A tyrosine on a strand of the target, with a leucine and a valine close by, forms a greasy patch where a binder can settle. Acidic residues line one side of this patch, and a helix carrying an arginine lies on the other. The target is a DUF6894 domain-containing protein from Methylobacterium, and the sequence shown may be just one domain of it. The binder is a nanobody, which reaches its target mainly through three loops, CDR1, CDR2 and CDR3. All structures and all effects on binding given here come from a prediction model, not from a laboratory, so whether any design really binds is unknown.

Target sequence: MPRFFIDLHDGTELVRDKDGYDLPSLEAARSQAVKIMTRIAQGLSDRPGRQDYIAAVRDDAGVVRMRFRVSLDAGPVG

Starting nanobody: QVQLVESGGGLVQPGGSLRLSCAASGSISSRSSRGWYRQAPGKQRELVAHILPFNITDYADSVKGRFTISRDNAKNTVYLQMNSLKPEDTAVYYCNEQSLGSVGPGIPGPGDSNSWGQGTQVTVSS

The two are predicted to dock like this:
Amino acid sequence: MPRFFIDLHDGTELVRDKDGYDLPSLEAARSQAVKIMTRIAQGLSDRPGRQDYIAAVRDDAGVVRMRFRVSLDAGPVG
Amino acid sequence: QVQLVESGGGLVQPGGSLRLSCAASGSISSRSSRGWYRQAPGKQRELVAHILPFNITDYADSVKGRFTISRDNAKNTVYLQMNSLKPEDTAVYYCNEQSLGSVGPGIPGPGDSNSWGQGTQVTVSS
């Protein structure tokens, strides 16, 4: 079973995945990262301004295979 | 695995304050969600507060402005500071640890990757 690691980053702080996930494919790792980013996005609803969060999927060789970004840019129009 | 122990509950008068603590034994992933839920007699367990990575917090509308969730990673402990307590806040308070991406925004189910404490009673009464 391949192992993937999903690190999170907000521009100033890195949350490194020390445990990893045993997942059958890179596509499964993609789905896991999407679930994580969706959960983070739910917590942003009360925060004003621009916020960016990045997830990086690493394989067990330490190579980053994918990156995801969730961006919220909420402000008045006009 | 991970064991969660709540403390700090008790009896308090309306308008009073309590601070709940949830100490974890074992390794807690920094990518996990920690939270507090409560259950009053005859009611379903409900979310009180979450703390996510990057100190992203989320509160139930009924406690917003009165309760504050925080954590001390050095002690593996999550706190719930409860101010301006009301009789409606009377419940058993449970702490929770949950892997991110295991479930959606609802209460974790039995098949989810999560852990619960045994609960601490909070009673707000004259």

Numbers count straight along each chain, not by an antibody scheme. The tyrosine is the target's Tyr53, and the binder's Phe54 and Ile56, both in CDR2, rest against it. In CDR1, the binder's Arg31 faces the target's Asp17, Asp19 and Tyr21. In CDR3, the binder's Leu100 lies on the target's Ile36 and Arg39. This starting nanobody is the first reference. A design that beats the reference replaces it.

The binder's Gln98, in CDR3, has no steady contact with the target in the reference. Is the glutamine 98 to arginine variant a weaker or stronger partner for the target?

Prediction: Weaker, it appears. The reference stays. The model gives no reliable placement for this design, so no new contacts can be read. One possible reason is charge, since the mutation adds a positive side chain to a loop that works near the target's Arg39.

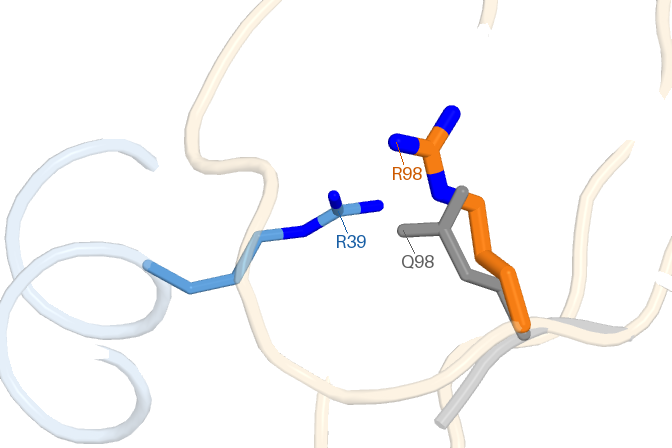
Glutamine 98 to arginine, with the old side chain in gray, the new one in orange and the target's Arg39 in blue, the variant laid onto the earlier pose. Here and below, any dashes link polar atoms that lie close in one sampled model; the text follows the consensus of the predictions, so the two can differ.

The binder's Phe54 sits in CDR2 and lies against the target's Leu8, His9, Asp10, Glu13, Val15 and Tyr53. Would phenylalanine 54 to alanine make the binder better?

Prediction: Probably not; it looks worse. The reference stays. The interface is again not placed with confidence. Alanine is far smaller than phenylalanine, so it probably leaves much of this patch uncovered.

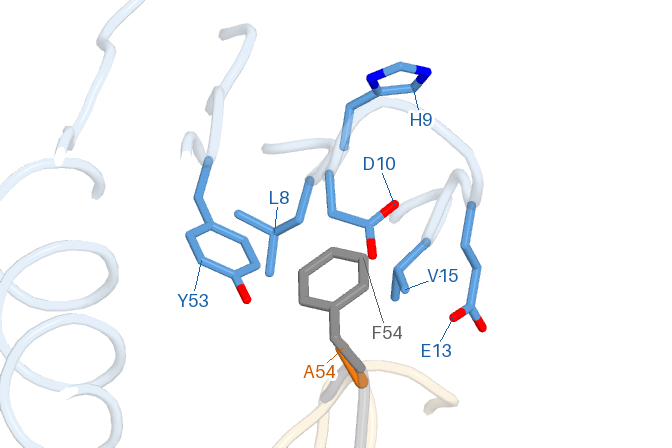
Phenylalanine 54 to alanine beside the target's Leu8, Val15 and Tyr53, the variant laid onto the earlier pose.

The same phenylalanine can be exchanged for a side chain that is branched and greasy but has no ring. Evaluate the effect of phenylalanine 54 to valine on the affinity of the binder for the target.

Prediction: Affinity decreases. The reference stays. No trustworthy pose comes back here either. Valine keeps the greasy character but not the size or the aromatic ring, which suggests that greasiness alone is not enough here.

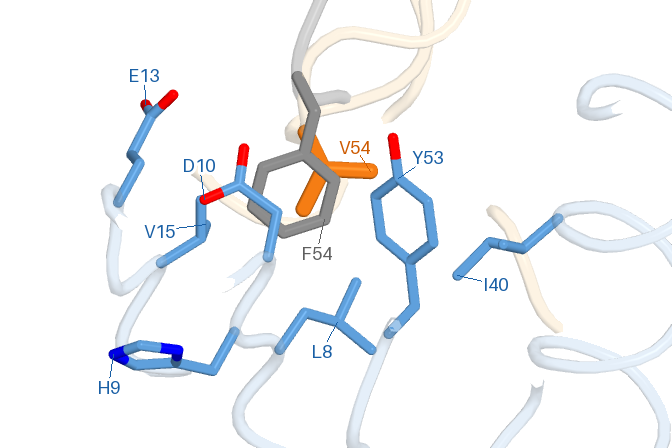
Phenylalanine 54 to valine, with the target's Leu8, Val15, Ile40 and Tyr53 among the residues drawn.

Next to it in CDR2, the binder's Pro53 only grazes the target's Leu8 and Val15. Is the interaction with the target likely to be reinforced by proline 53 to phenylalanine?

Prediction: No, likely undermined. The reference stays. The new contacts cannot be read with any certainty. The added ring is greasy, like its neighbors on the target, so bulk in a tight spot is the likelier problem.

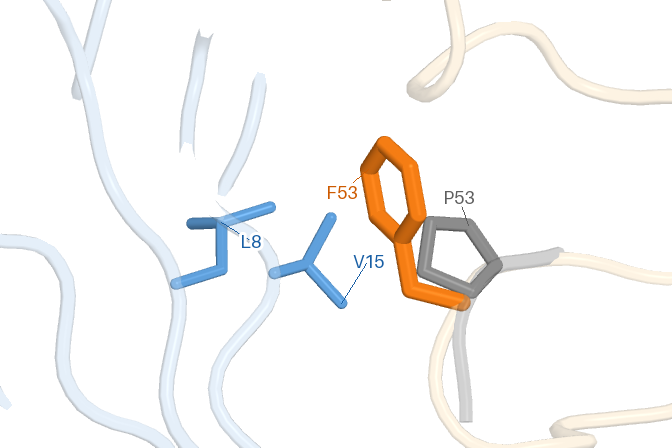
Proline 53 to phenylalanine near the target's Leu8 and Val15.

One design combines three mutations: serine 30 to phenylalanine, proline 53 to isoleucine and phenylalanine 54 to asparagine. In the reference, the binder's Ser30 lightly meets the target's Val15 and Arg16, Pro53 grazes Leu8 and Val15, and Phe54 covers the patch around Tyr53. Does this trio weaken or strengthen binding to the target?

Prediction: Weakens, and by a wide margin. The reference stays. None of the three new side chains is placed reliably. Small, polar asparagine seems a poor stand-in for phenylalanine on a greasy patch, but the mutations come together and the blame cannot be divided.

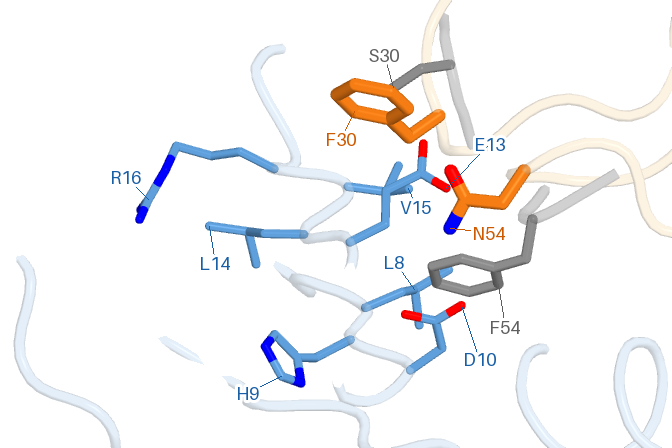
Phenylalanine 54 to asparagine and serine 30 to phenylalanine, with the target's Leu8, Val15, Arg16 and Tyr53 among the residues drawn, the variant laid onto the earlier pose.

The binder's Gly101, in CDR3, skims the target's Gln32, Lys35 and Ile36. Is the glycine 101 to tyrosine variant a weaker or stronger partner for the target?

Prediction: Weaker, it appears. The reference stays. The model does not settle on a dependable pose. Glycine has no side chain, so a large ring may simply lack room this close to the helix.

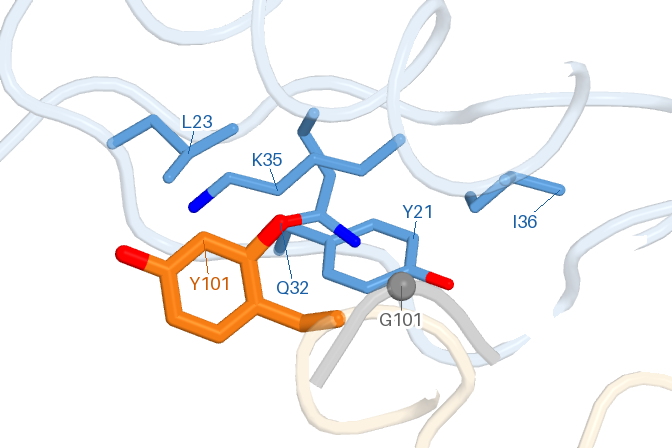
Glycine 101 to tyrosine near the target's Tyr21, Gln32, Lys35 and Ile36.

The binder's Ile56, in CDR2, fits against the target's Gly43, Leu44 and Tyr53. Would isoleucine 56 to proline make the binder better?

Prediction: Probably not; it looks much worse. The reference stays. Once more the interface is not confidently placed. Proline is smaller and stiffens the backbone, so it may both lose contact and disturb the loop.

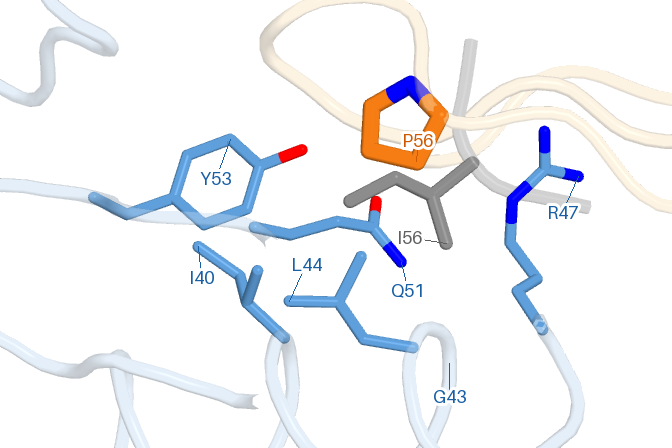
Isoleucine 56 to proline near the target's Ile40, Gly43, Leu44 and Tyr53.

The binder's Arg31, in CDR1, forms salt bridges with the target's Asp17 and Asp19, a hydrogen bond to Tyr21, and packing contacts with Asp17 and Tyr21. Evaluate the effect of arginine 31 to leucine on the affinity of the binder for the target.

Prediction: Affinity increases. Leu31 is carried forward in the new reference. It gives up the salt bridges but nestles against the target's Ile6, Leu8, Asp17 and Tyr21. Elsewhere, the binder's Gln98 gains a hydrogen bond to Arg39, and the backbone of Gly101 gains one to Gln32. A greasy side chain probably suits Ile6 and Leu8 better than a charged one.

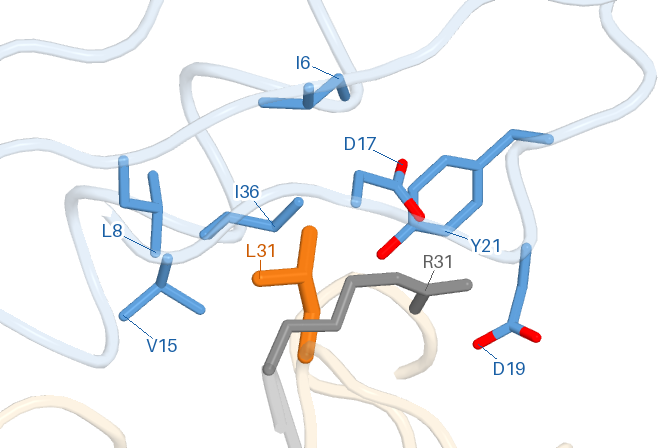
Arginine 31 to leucine near the target's Ile6, Leu8, Asp17, Asp19 and Tyr21.

The binder's Gly104, in CDR3, comes only lightly near the target's Arg39. Is the interaction with the target likely to be reinforced by glycine 104 to serine?

Prediction: No, likely left as is. The reference stays. Ser104 makes no steady contact. Gln98 also loses its hydrogen bond to the target's Arg39, and the binder's Pro105 loses its packing on Gln42. These losses would suggest a weaker design, so the contacts do not explain the steady result.

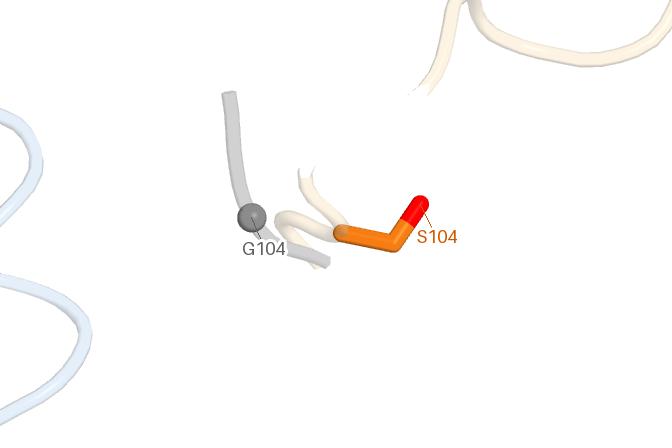
Glycine 104 to serine, with no target residue close enough to be drawn.

Another design carries leucine 31 to asparagine, leucine 52 to phenylalanine and leucine 100 to aspartate. In the reference, the binder's Leu31 rests on the target's Ile6, Leu8, Asp17 and Tyr21, Leu52 on Ile40, and Leu100 on Ile36 and Arg39. Does this combination weaken or strengthen binding to the target?

Prediction: Weakens, heavily. The reference stays. No firm pose emerges. Two of the greasy leucines become polar or charged, which probably suits the target's isoleucines poorly, though no single mutation can be held responsible.

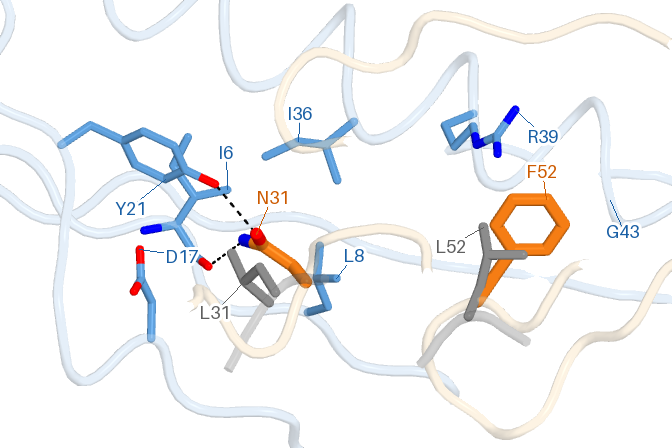
Leucine 31 to asparagine and leucine 52 to phenylalanine, with the target's Ile6, Leu8, Tyr21 and Arg39 among the residues drawn.

The binder's Leu52, in CDR2, lies against the target's Ile40. Is the leucine 52 to methionine variant a weaker or stronger partner for the target?

Prediction: Apparently neither. The reference stays. Met52 lightly meets the target's Arg39, Ile40 and Gly43, and the binder's Asp58 no longer sits close to the like-charged Asp46. Leucine and methionine are both greasy and similar in size, which may be why little changes.

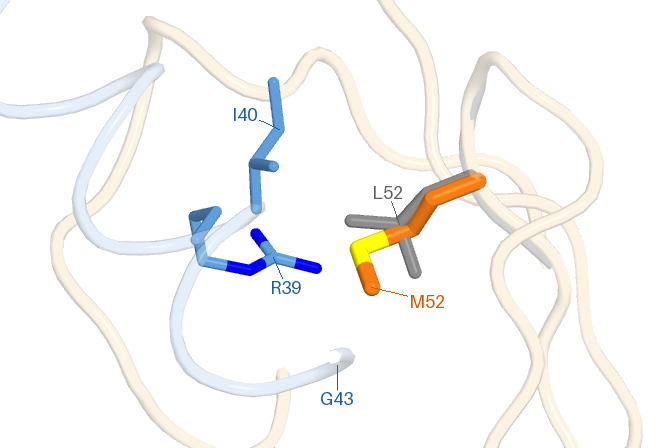
Leucine 52 to methionine near the target's Arg39, Ile40 and Gly43.

The binder's Ser33, in CDR1, makes a hydrogen bond to the target's Arg39. Would serine 33 to glutamate make the binder better?

Prediction: Probably, yes. Glu33 joins Leu31 in the new reference. It forms a salt bridge with the target's Arg39 and packs along it. The binder's His50 gains a hydrogen bond to Arg39, Asp58 gains a salt bridge with it, and Leu100 reaches Ile40. The hydrogen bonds from Gln98 to Arg39 and from Gly101 to Gln32 are lost. Opposite charges meeting at Arg39 are the likely benefit.

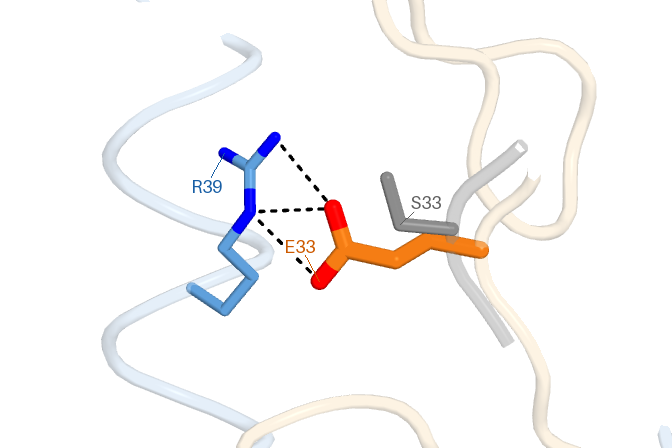
Serine 33 to glutamate beside the target's Arg39.

The binder's Ser29, in CDR1, makes a hydrogen bond to the target's Asp19. Evaluate the effect of serine 29 to arginine on the affinity of the binder for the target.

Prediction: Affinity increases. Arg29 is carried forward with Leu31 and Glu33. Its contact with the target's Asp19 is only slight, so the contacts explain little. A positive charge near an acidic residue is a plausible help.

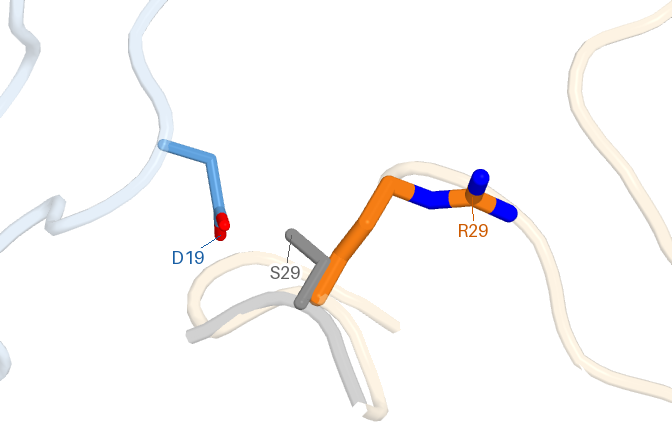
Serine 29 to arginine near the target's Asp19.

The next design joins leucine 31 to tyrosine, histidine 50 to arginine and phenylalanine 54 to tyrosine. In the reference, the binder's Leu31 rests on the target's Ile6, Leu8, Asp17 and Tyr21, His50 makes a hydrogen bond to Arg39, and Phe54 covers the patch around Tyr53. Is the interaction with the target likely to be reinforced by these mutations?

Prediction: No, likely undermined, and severely. The reference stays. Tyr31 and Tyr54 both gain hydrogen bonds to the target's backbone, but Tyr31 loses Tyr21 and Tyr54 loses His9. The binder's Glu33 no longer packs on Arg39, Ile56 leaves Tyr53, and Lys64 loses a salt bridge with Asp46. Arg50 puts like charge beside the target's Arg39, a likely cost, though its share cannot be separated.

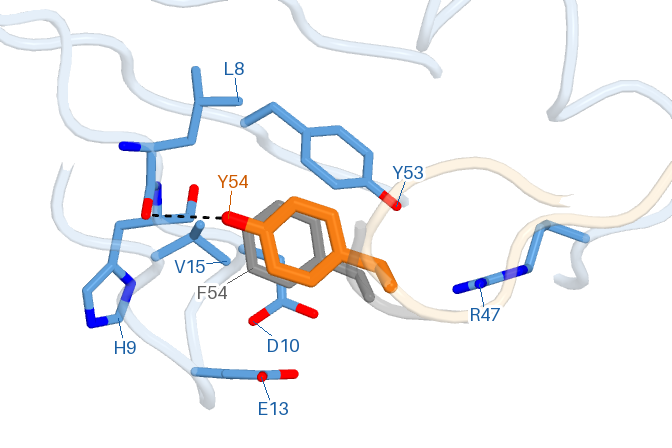
Phenylalanine 54 to tyrosine, with the target's Leu8, Glu13, Val15 and Tyr53 among the residues drawn.

The binder's Asp58, in CDR2, holds a salt bridge with the target's Arg39. Does aspartate 58 to isoleucine weaken or strengthen binding to the target?

Prediction: Neither; it's steady. The reference stays. Ile58 packs against the target's Arg39, Gln42 and Gly43. The binder's Arg29 now lies on Asp19, the Ser30 side chain bonds to the backbone of Arg16, and Leu52 meets Ile40. New packing may make up for the lost charge pair.

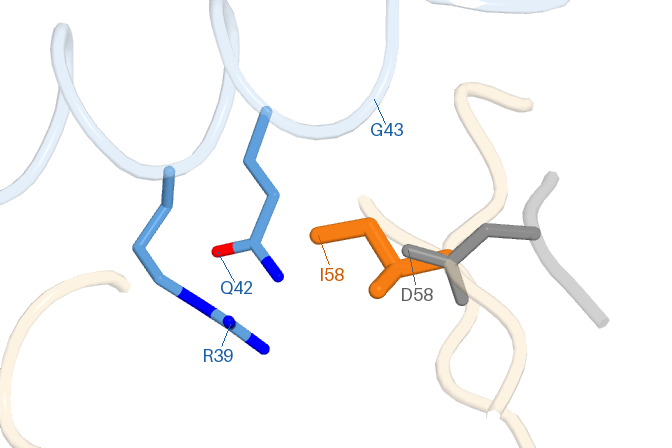
Aspartate 58 to isoleucine near the target's Arg39, Gln42 and Gly43.

The binder's Asp112, in CDR3, has no steady contact with the target. Is the aspartate 112 to glutamate variant a weaker or stronger partner for the target?

Prediction: Apparently neither. The reference stays. Glu112 finds no steady partner either, although Arg29 and Ser30 gain the same contacts with Asp19 and Arg16 as in the previous design. The charge is unchanged and the side chain only slightly longer, which fits a quiet result.

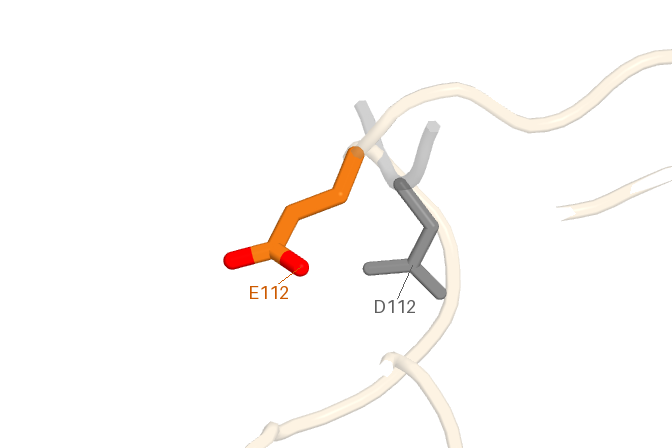
Aspartate 112 to glutamate, with no target residue close enough to be drawn.

The binder's Leu31 still rests on the target's Ile6, Leu8, Asp17 and Tyr21. Would leucine 31 to phenylalanine make the binder better?

Prediction: Probably not; it looks far worse. The reference stays. Phe31 meets the target's Ile6, Leu8, Val15 and Asp17, so it trades Tyr21 for Val15. That swap alone hardly accounts for so large a drop. The ring may be too bulky for the space leucine fills.

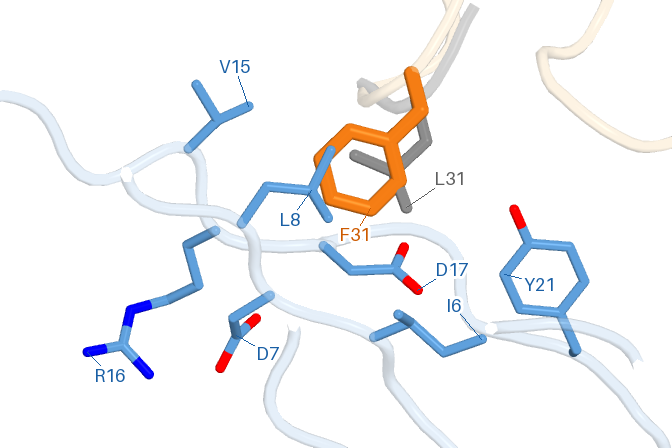
Leucine 31 to phenylalanine, with the target's Ile6, Leu8, Val15, Asp17 and Tyr21 among the residues drawn.

A further design combines serine 30 to glycine, phenylalanine 54 to histidine and glycine 101 to serine. In the reference, the binder's Ser30 bonds through its side chain to the target's Asp19 and the backbone of Lys18, and through its own backbone to Asp19. Phe54 covers the Tyr53 patch, and Gly101 skims Lys35, Ile36 and Arg39. Evaluate the effect of the trio on the affinity of the binder for the target.

Prediction: Affinity decreases, by a large amount. The reference stays. Gly30 keeps only the backbone bond to Asp19. His54 holds all of phenylalanine's packing and adds a hydrogen bond to the backbone of Glu13, while Ser101 stays at the margin. Pro53 and Leu52 gain packing, but Glu33 loses its packing on Arg39. The missing serine side chain may matter, yet the trio cannot be untangled.

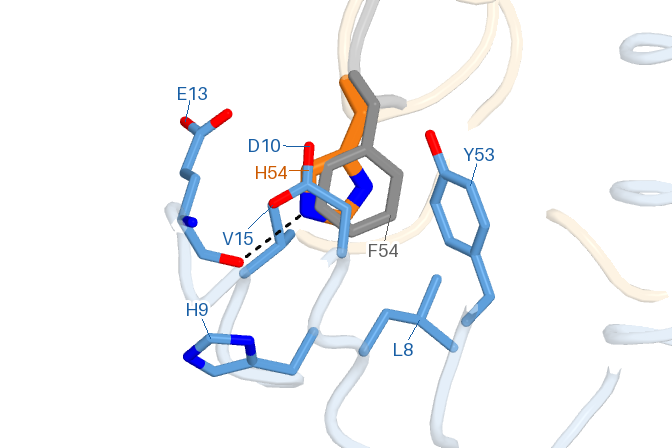
Phenylalanine 54 to histidine, with the target's Leu8, Glu13, Val15 and Tyr53 among the residues drawn.

One more design brings together aspartate 58 to isoleucine, valine 103 to serine and aspartate 112 to glutamate. In the reference, the binder's Asp58 pairs with the target's Arg39, while Val103 and Asp112 touch nothing steadily. Is the interaction with the target likely to be reinforced by the three together?

Prediction: Yes, likely reinforced. All three mutations are carried forward. Ile58 packs on the target's Arg39, Gln42 and Gly43, Ser103 still touches nothing steadily, and Glu112 now forms a salt bridge with Lys35 and a hydrogen bond to Gln32. Arg29 and Ser30 again gain contacts with Asp19 and Arg16. The new charge pair at Lys35 may help, but the first and third mutations each looked neutral alone, and the second is never tested by itself.

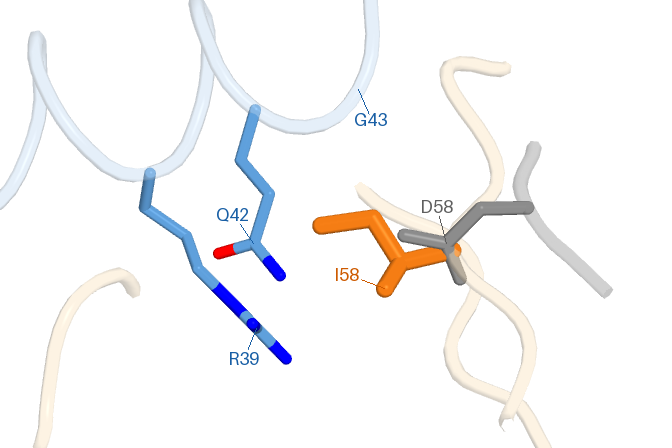
Aspartate 58 to isoleucine near the target's Arg39, Gln42 and Gly43.

This last design is the best of all, and it is predicted to be far better than the starting nanobody. It carries Arg29, Leu31, Glu33, Ile58, Ser103 and Glu112.

Final nanobody: QVQLVESGGGLVQPGGSLRLSCAASGSIRSLSERGWYRQAPGKQRELVAHILPFNITIYADSVKGRFTISRDNAKNTVYLQMNSLKPEDTAVYYCNEQSLGSSGPGIPGPGESNSWGQGTQVTVSS

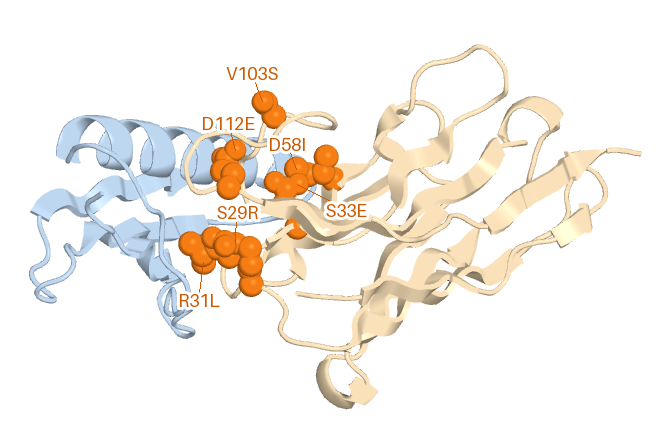
The whole final complex, with the target in pale blue, the binder in pale orange and the side chains that differ from the start as orange spheres.

What does this target want from a binder? The predictions favor a greasy center with charges matched around it. At position 54, a phenylalanine should cover the target's Leu8, Val15 and Tyr53. Alanine and valine both look worse there, while asparagine, tyrosine and histidine appear only in failing combinations. Position 31 favors leucine over both arginine and phenylalanine. Position 56 favors isoleucine and tolerates proline badly. Position 52 accepts leucine or methionine.

Around that center, a glutamate at 33 answers the target's Arg39, and an arginine at 29 suits the acidic side near Asp19. Serine at 30 adds hydrogen bonds there, though its value is never isolated. Position 58 takes aspartate or isoleucine about equally well when changed alone. A glutamate at 112 can reach Lys35, but its benefit is seen only in company.

The predictions also advise against bulk at 53 and 101, where phenylalanine and tyrosine look worse than proline and glycine, and against an arginine at 98. Positive charge beside the target's Arg39 is best treated with caution, since the evidence for avoiding it is suggestive rather than isolated.